The target is a DUF1273 family protein from Actinomycetes, possibly a single domain of it.

Target sequence: MTTLAVTGYMDLTDDTVPVVRAELDALLAPYASDGLVGLSCIAKGVDSLFAQAVLEAGGRLVVVVPSRDYRKRKVTPDHAAVFDRLTAAASEVLVMPHETATREAYEAANGELLRRADRAGLPVDAVWPEGAARRG

Starting minibinder sequence: MEIRFTGAEARLSSGRTVDVDEATLEIDDDTGRPKRPTPDFDVDDGDFIIFRFRLPSGAIFIVVAPNRRR

A model of the two together, with the target as the first chain:
């Protein structure tokens, strides 16, 4: 079983969408037969393309929603159907305990993606915010 | 806010792959999603970069960021 987490940008051009999707499919393909778990906040754009790719590869999706008001305040009408479909298809949906999608809520959600991907509770190899190898 | 990376593999939208010793991604405070990396890679030929990191658990963290100012 391989766990992958994603964070990516939202404002892909229409021509870029299929290219990013194809790259994500290629990244996931080596892991599809061994059990695949994808973690995503399912923002419009990359996060949702990744979530779709995980499900279509036969993987399990875990969704992290940054705040209680995220669906109402941050999911635009053109993303709402995809957001709802992905949350319904997810094996688990975690709503972070923030009322609104502030910077702190996004930091906490991004941290939750990493924490769940790294079940040992150790920091990732990447330098995370605050300029250290560890988040604390 | 920023995310700093060390030790990653980057896949450019051109299909090229490069090893990245260090990069910084700005995170948009309004969306919580990545902006373009700093320092820039030497790439004029693509709209995005995919970074792949292996976590200590064996898990993989993927970051997809827009490439350069567009």
């Amino acid at each position: 079983m391989t766990t992958l987490a994603v964070t990516g940008y939202m404002d892909l051009t229409d021509d870029t969408v299929p290219v990013v999707r194809a790259e994500l499919d290629a990244l996931l393909a080596p892991y599809a037969s061994d059990g695949l778990v994808g973690l995503s906040c399912i923002a419009k754009g990359v996060d949702s393309l990744f979530a779709q790719a995980v499900l279509e590869a036969g993987g399990r999706l875990v969704v992290v929603v940054p705040s209680r008001d995220y669906r109402k305040r941050k999911v635009t009408p053109d993303h709402a159907a995809v957001f709802d479909r992905l949350t319904a298809a997810a094996s688990e949906v975690l709503v972070m305990p923030h009322e609104t999608a502030t910077r702190e809520a996004y930091e906490a959600a991004n941290g939750e993606l990493l924490r769940r991907a790294d079940r040992a509770g150790l920091p990732v190899d990447a330098v995370w915010p605050e300029g250290a190898a560890r988040r604390g | 806010m920023e995310i700093r990376f060390t030790g990653a593999e980057a896949r450019l939208s051109s299909g090229r792959t490069v090893d990245v010793d260090e990069a910084t991604l700005e995170i948009d405070d309004d969306t919580g999603r990545p902006k373009r990396p700093t320092p820039d890679f030497d790439v004029d030929d693509g709209d995005f970069i995919i970074f792949r990191f292996r976590l200590p658990s064996g898990a993989i963290f993927i970051v997809v960021a827009p490439n350069r100012r567009r």

The site centers on the target strand from Thr2 to Gly8, flanked by helices and loops. Binder residues Ile60, Ile62 and Val64 pair with this strand and the adjoining Tyr9 through backbone hydrogen bonds. All structures here, and every verdict on whether binding rises, falls or holds, are computed rather than measured.

Problem: Describe the change in predicted affinity resulting from the binder substitutions Arg4 to Ala, Pro56 to Tyr and Ala59 to Leu.

Solution: Predicted affinity falls. Leu59 adds contacts with target Leu4 and Leu114, while positions 4 and 56 stay peripheral. However, binder Phe48 loses target Tyr9 and Val20, which may outweigh the extra packing.

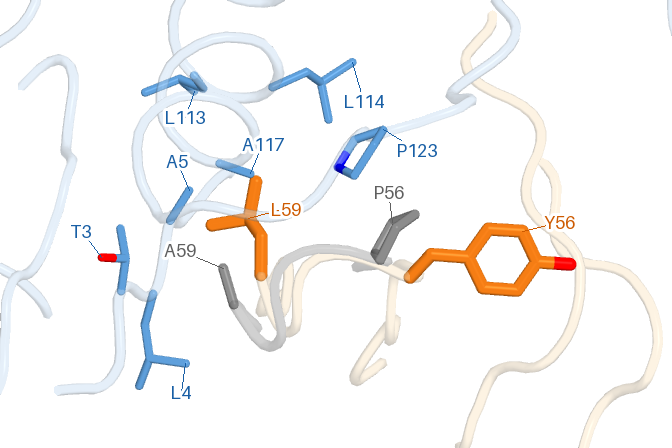
Ala59 to Leu and Pro56 to Tyr are shown with old side chains gray, new ones orange, and target residues, including Thr3, Leu114 and Ala117, blue. In every panel, a dashed line is a polar contact in that particular model; the description keeps to bonds found in a majority of the models.

Problem: Would Glu2 to Arg, Lys35 to Arg and Phe61 to Leu make the binder better?

Solution: Probably not; predicted binding looks unchanged. Leu61 gives up target Thr7 but retains Ala5 and Leu114, suggesting that this hydrophobic patch does not require a ring. Neither arginine makes substantial contact.

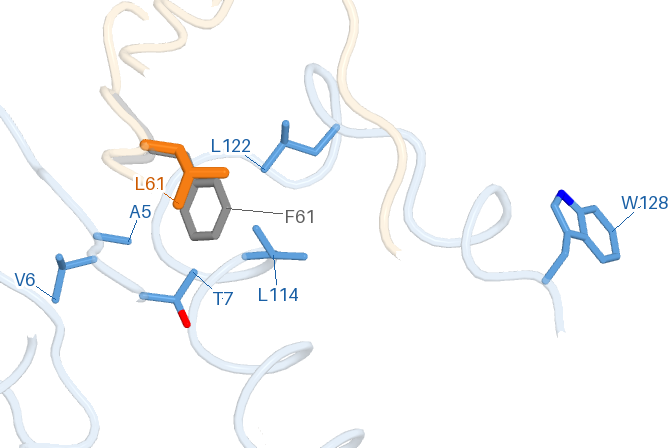
Phe61 to Leu is shown beside target Ala5, Thr7 and Leu114.

Problem: Does the variant with Met1 to Val, Phe53 to Tyr and Ile62 to Ser outperform the best design so far?

Solution: No, it is predicted to underperform. Ser62 preserves its strand pairing but loses target Leu27, plausibly because a small polar group covers that nonpolar surface poorly. Position 1 trades target Glu107 for Ala133, and position 53 stays off the interface.

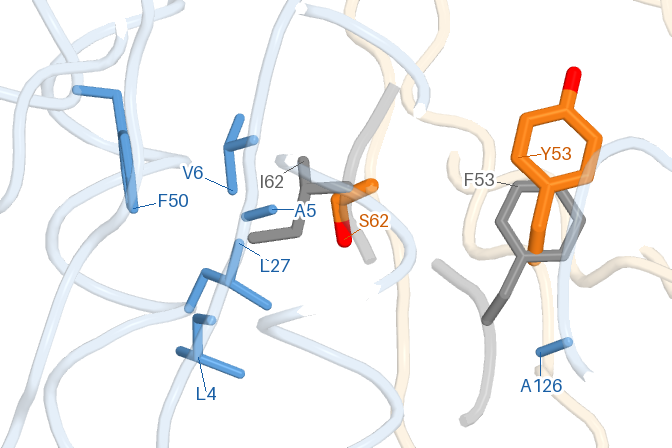
Ile62 to Ser and Phe53 to Tyr appear with target Val6 and Leu27.

Problem: If you tried Arg4 to Ser, Phe48 to Asn and Arg52 to Lys, what outcome would you anticipate?

Solution: A large decline in predicted binding. Binder Phe48 lies against target Tyr9, Thr16, Val19, Val20 and Glu23; asparagine keeps only Val20, and the binder shifts. Lys52 retains target Leu27 and position 4 stays peripheral, so the missing ring is the likeliest cause.

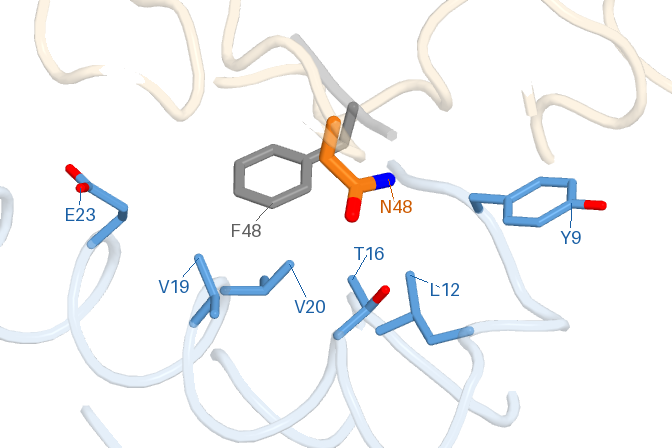
Phe48 to Asn is shown among target Tyr9, Val20 and Glu23.

Problem: Weaker or stronger: the binder with Phe48 to Leu, Phe61 to Met and Arg70 to Leu?

Solution: Weaker, by prediction. Leu48 reaches only target Thr16 and Val20, suggesting that hydrophobicity alone cannot replace the broad ring. Met61 adds target Val6 and Leu70 meets target Tyr9, apparently without compensating.

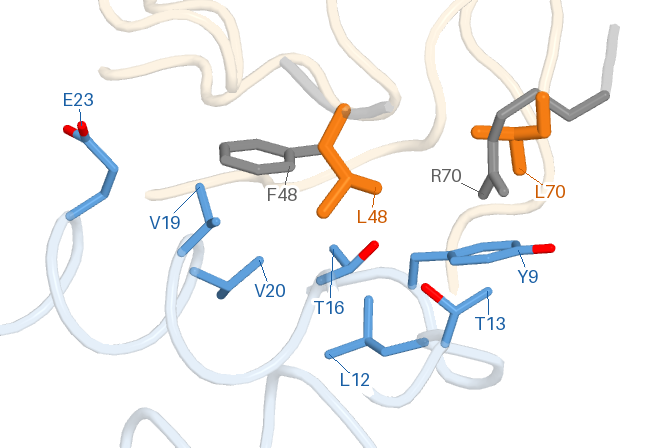
Phe48 to Leu and Arg70 to Leu appear with target Tyr9, Thr16 and Val20.

Problem: Describe the change in predicted affinity resulting from Arg11 to Lys, Arg54 to Lys and Ile62 to Arg.

Solution: Predicted affinity falls sharply. The variant cannot be placed reliably, so its contacts are unknown. Burying a charge where Ile62 meets target Val6 and Leu27 is probably costly, though Arg11's salt bridge to target Glu23 may also matter.

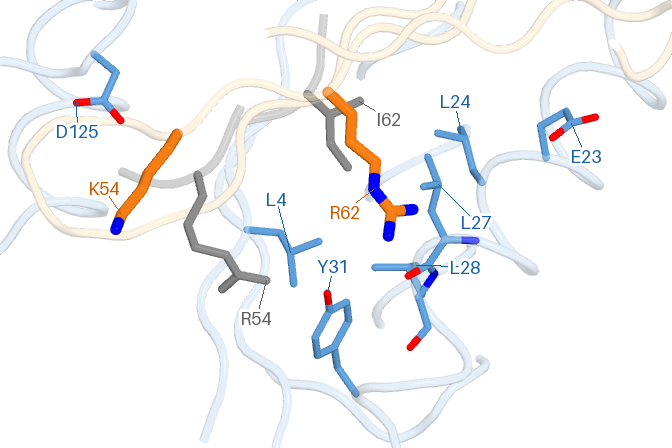
Ile62 to Arg and Arg54 to Lys are laid onto the earlier design's pose, near target Leu27 and Tyr31.

Problem: Would Phe48 to Tyr, Ile49 to Val and Pro66 to Ala make the binder better?

Solution: Probably not; predicted binding looks worse. Tyr48 hydrogen-bonds to target Glu23 but loses Tyr9 and Thr16. Binder positions 64 and 66 also stop packing against target Tyr9, which may explain the decline. Position 49 makes no lasting contact.

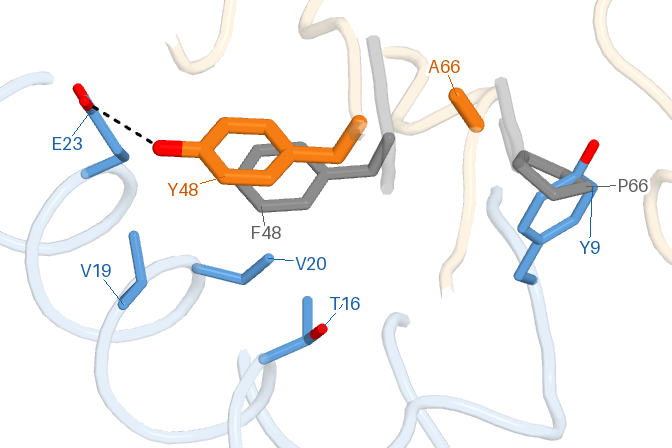
Phe48 to Tyr and Pro66 to Ala are shown with target Tyr9 and Glu23.

Problem: Does the variant with Ile3 to Leu, Arg4 to Ala and Arg33 to Tyr outperform the best design so far?

Solution: No, it is expected to underperform. Binder Arg33 forms a salt bridge with target Asp47 and hydrogen bonds with Thr7 and Asn110. Uncharged tyrosine loses these, probably a greater cost than position 3 leaving target Pro129.

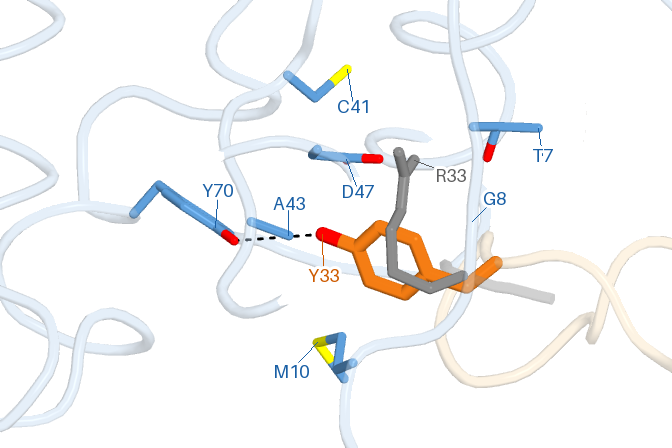
Arg33 to Tyr appears among target Thr7, Met10 and Asp47.

Problem: If you tried Asp47 to Glu and Val64 to Ala in the binder, what would you anticipate?

Solution: A predicted decline. Glu47 preserves the hydrogen bond to target Thr16. Ala64 keeps its backbone bonds but stops packing against target Tyr9, suggesting that side-chain bulk matters alongside strand pairing.

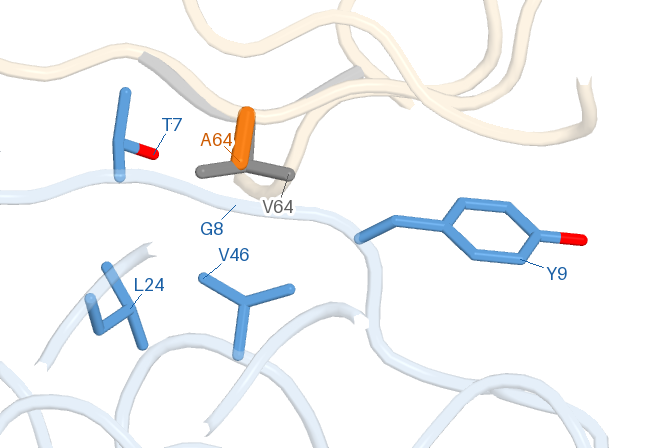
Val64 to Ala is shown beside target Tyr9 and Val46.

Problem: Weaker or stronger: the binder with Thr6 to Phe and Asp30 to Phe?

Solution: Neither; predicted binding is about the same. Position 30 bonds to target Lys74 and Tyr106 through its backbone, which probably explains why it tolerates a very different side chain. Phe6 reaches target Ala132 without evident benefit.

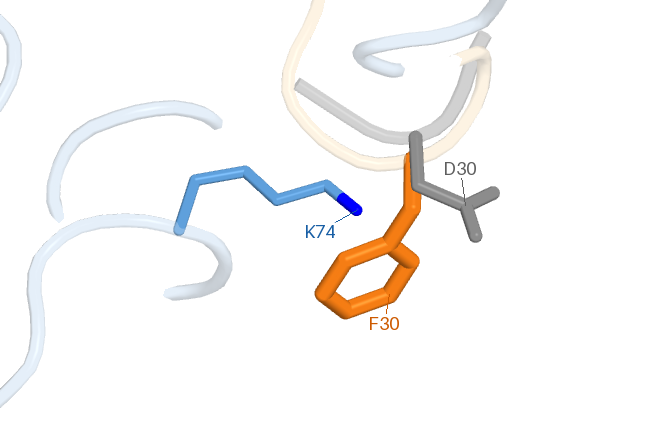
Asp30 to Phe appears next to target Lys74.

Problem: Describe the change in predicted affinity resulting from Pro34 to Ile and Ile60 to Val.

Solution: Predicted affinity falls. The shorter Val60 loses target Tyr31. Ile34 retains target Thr7 and Gly8, but neighboring binder residues lose hydrogen bonds, perhaps because proline helps shape their loop. Either substitution could be responsible.

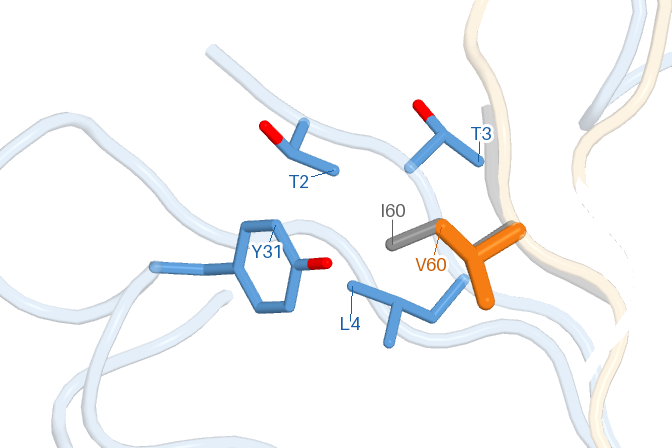
Ile60 to Val is shown with target Leu4 and Tyr31.

Problem: Would Phe5 to Ile and Gly32 to Ile make the binder better?

Solution: Probably not; predicted binding looks worse. Position 32 exchanges a backbone hydrogen bond to target Asn110 for contact with Thr7, and binder Asp30 loses both backbone bonds to the target. The loop may need glycine's flexibility. Position 5 loses only a glancing contact.

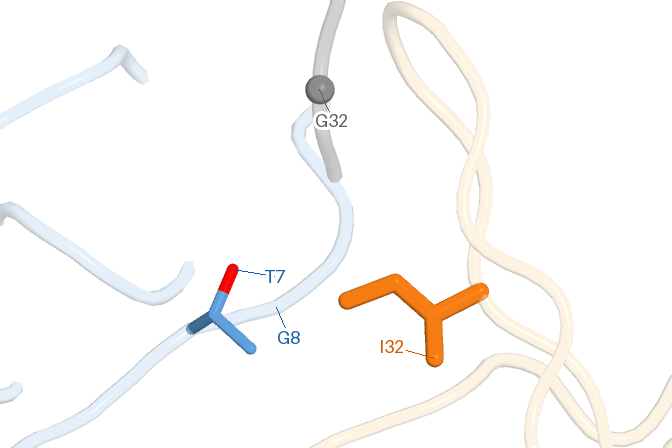
Gly32 to Ile appears by target Thr7 and Gly8, with the old binder laid onto the new pose.

Problem: Does the variant with Ile3 to Asp, Phe61 to Val and Val63 to Phe outperform the best design so far?

Solution: No, it is predicted to underperform badly. Asp3 loses target Pro129, Val61 and Phe63 merely graze the target strand, and the binder moves. A poor fit along the paired strands is plausible, though no substitution is isolated.

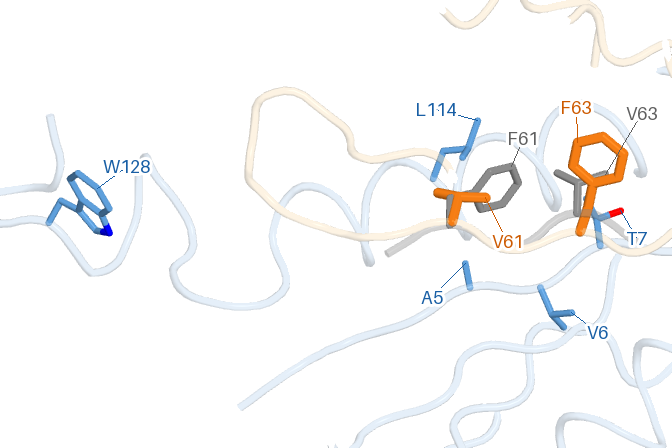
Phe61 to Val and Val63 to Phe are shown with target Ala5, Thr7 and Leu114.

Problem: If you tried Lys35 to Val and Ile49 to Val, what would you anticipate?

Solution: A predicted improvement, and both substitutions carry forward. Neither position steadily contacts the target before or after, so contacts do not explain the gain. Valine's preference for strands might steady the binder's fold.

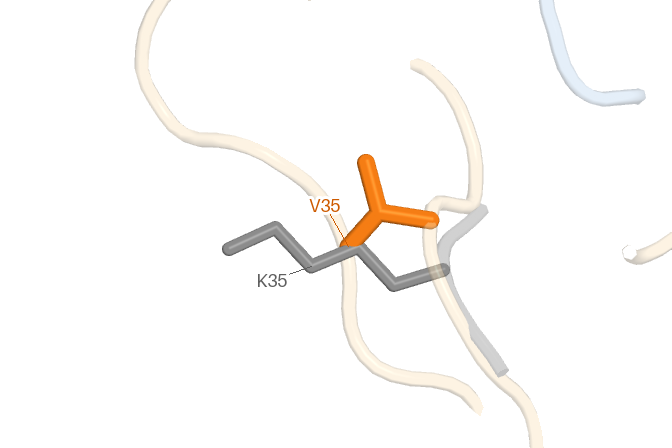
Lys35 to Val is shown with no target residue close enough to draw.

Problem: Weaker or stronger: the best design so far with Ile27 to Phe, Pro37 to Ala and Ala59 to Gly?

Solution: Stronger, by prediction, and all three are kept. Ile27 only brushes target Asn110, whereas the larger Phe27 rests against target Thr7. That may supply the gain, since Gly59 loosens contact with target Thr3 and Ala117, and position 37 stays off the interface.

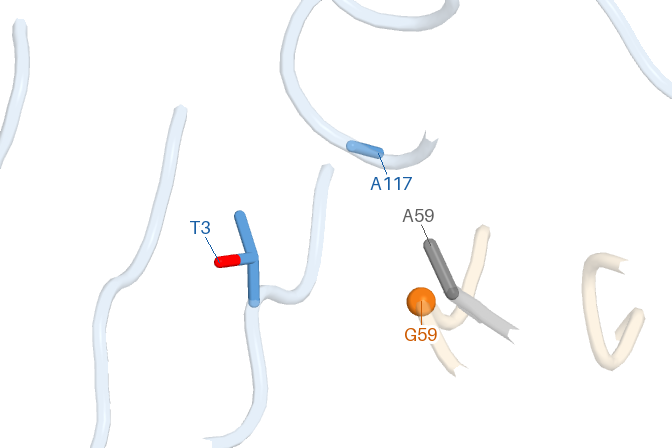
Ala59 to Gly appears beside target Thr3 and Ala117.

Problem: Describe the change in predicted affinity resulting from Ile3 to Asn, Leu55 to Tyr and Ile60 to Leu.

Solution: Predicted affinity falls. Binder Ile3 now lies against target Trp128, a contact that polar asparagine loses. Tyr55 loses target Ala117 and Pro123, and the binder shifts, although Leu60 preserves isoleucine's contacts. Reduced nonpolar packing is a likely cause.

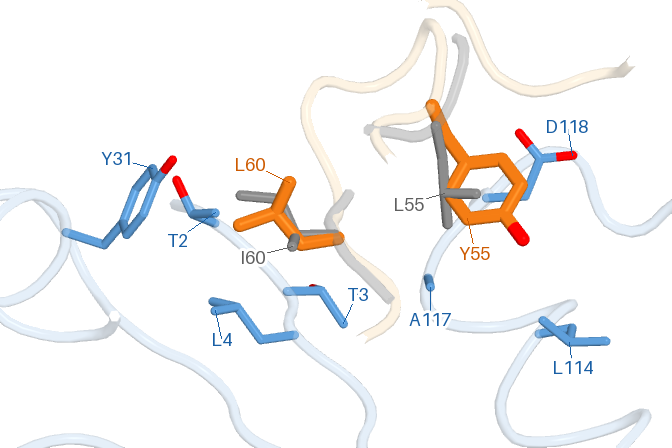
Ile60 to Leu and Leu55 to Tyr are shown with target Leu4, Tyr31 and Asp118.

Problem: Would Thr31 to Tyr, Arg33 to Lys and Ile60 to Gln make the binder better?

Solution: Probably not; predicted binding looks far worse. Lys33 holds none of arginine's contacts, suggesting that positive charge alone is insufficient. However, the binder also shifts, and its position 31 leaves target Met10 for Ala126. Gln60 retains the old contacts and adds a hydrogen bond to target Tyr31.

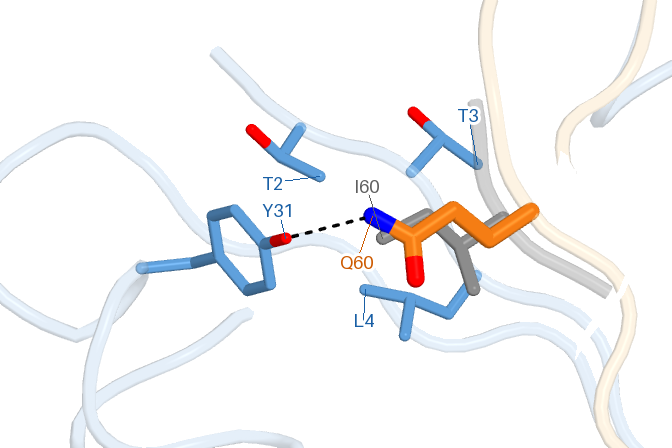
Ile60 to Gln appears with target Leu4 and Tyr31.

Problem: Does the variant with Glu2 to Thr, Ile3 to Leu and Phe53 to His outperform the best design so far?

Solution: Yes, it is predicted to outperform, and all three are kept. Leu3 retains target Trp128 and adds Ala126, Thr2 only skims the surface, and position 53 stays out of contact. Leucine's packing may help, but it also appears in the unfavorable Arg33 to Tyr variant, so credit is uncertain.

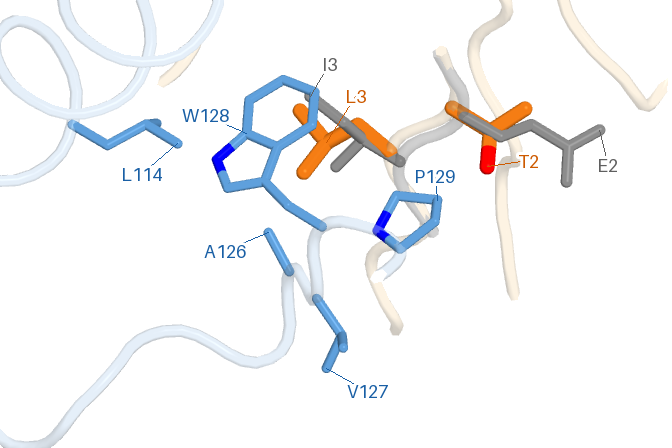
Ile3 to Leu and Glu2 to Thr are shown by target Ala126, Val127 and Trp128.

This last variant is the best overall, with a confidently modelled interface and far better predicted binding than the start. It carries Glu2 to Thr, Ile3 to Leu, Ile27 to Phe, Lys35 to Val, Pro37 to Ala, Ile49 to Val, Phe53 to His and Ala59 to Gly.

Final sequence: MTLRFTGAEARLSSGRTVDVDEATLEFDDDTGRPVRATPDFDVDDGDFVIFRHRLPSGGIFIVVAPNRRR

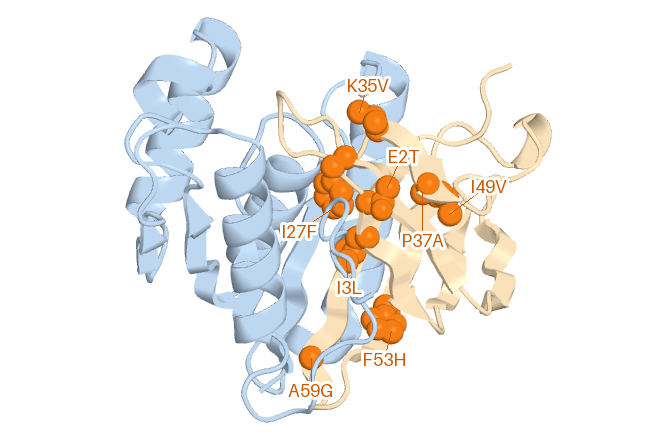
The final complex shows the target in pale blue and the binder in pale orange, with substituted side chains as orange spheres.

The predictions favor a binder strand that pairs with the target's backbone and packs nonpolar side chains alongside it: Ile60 against target Leu4 and Tyr31, Ile62 against target Val6 and Leu27, and Val64 against target Tyr9 and Val46. Binder position 61 accepts Phe or Leu. They also favor two anchors, the ring of Phe48 across target Tyr9 and the helix bearing Val20, and Arg33 bonded to target Asp47, Thr7 and Asn110. Binder Phe27 and Leu3, which both end up against target Trp128, accompany gains, as do valines at 35 and 49 away from the interface.

Although substitutions are never tested singly, the predictions argue against replacing binder Phe48 or Arg33, putting polar or charged groups at 3 or 62, shortening 60 or 64, or disturbing the loop at Gly32 and Pro34.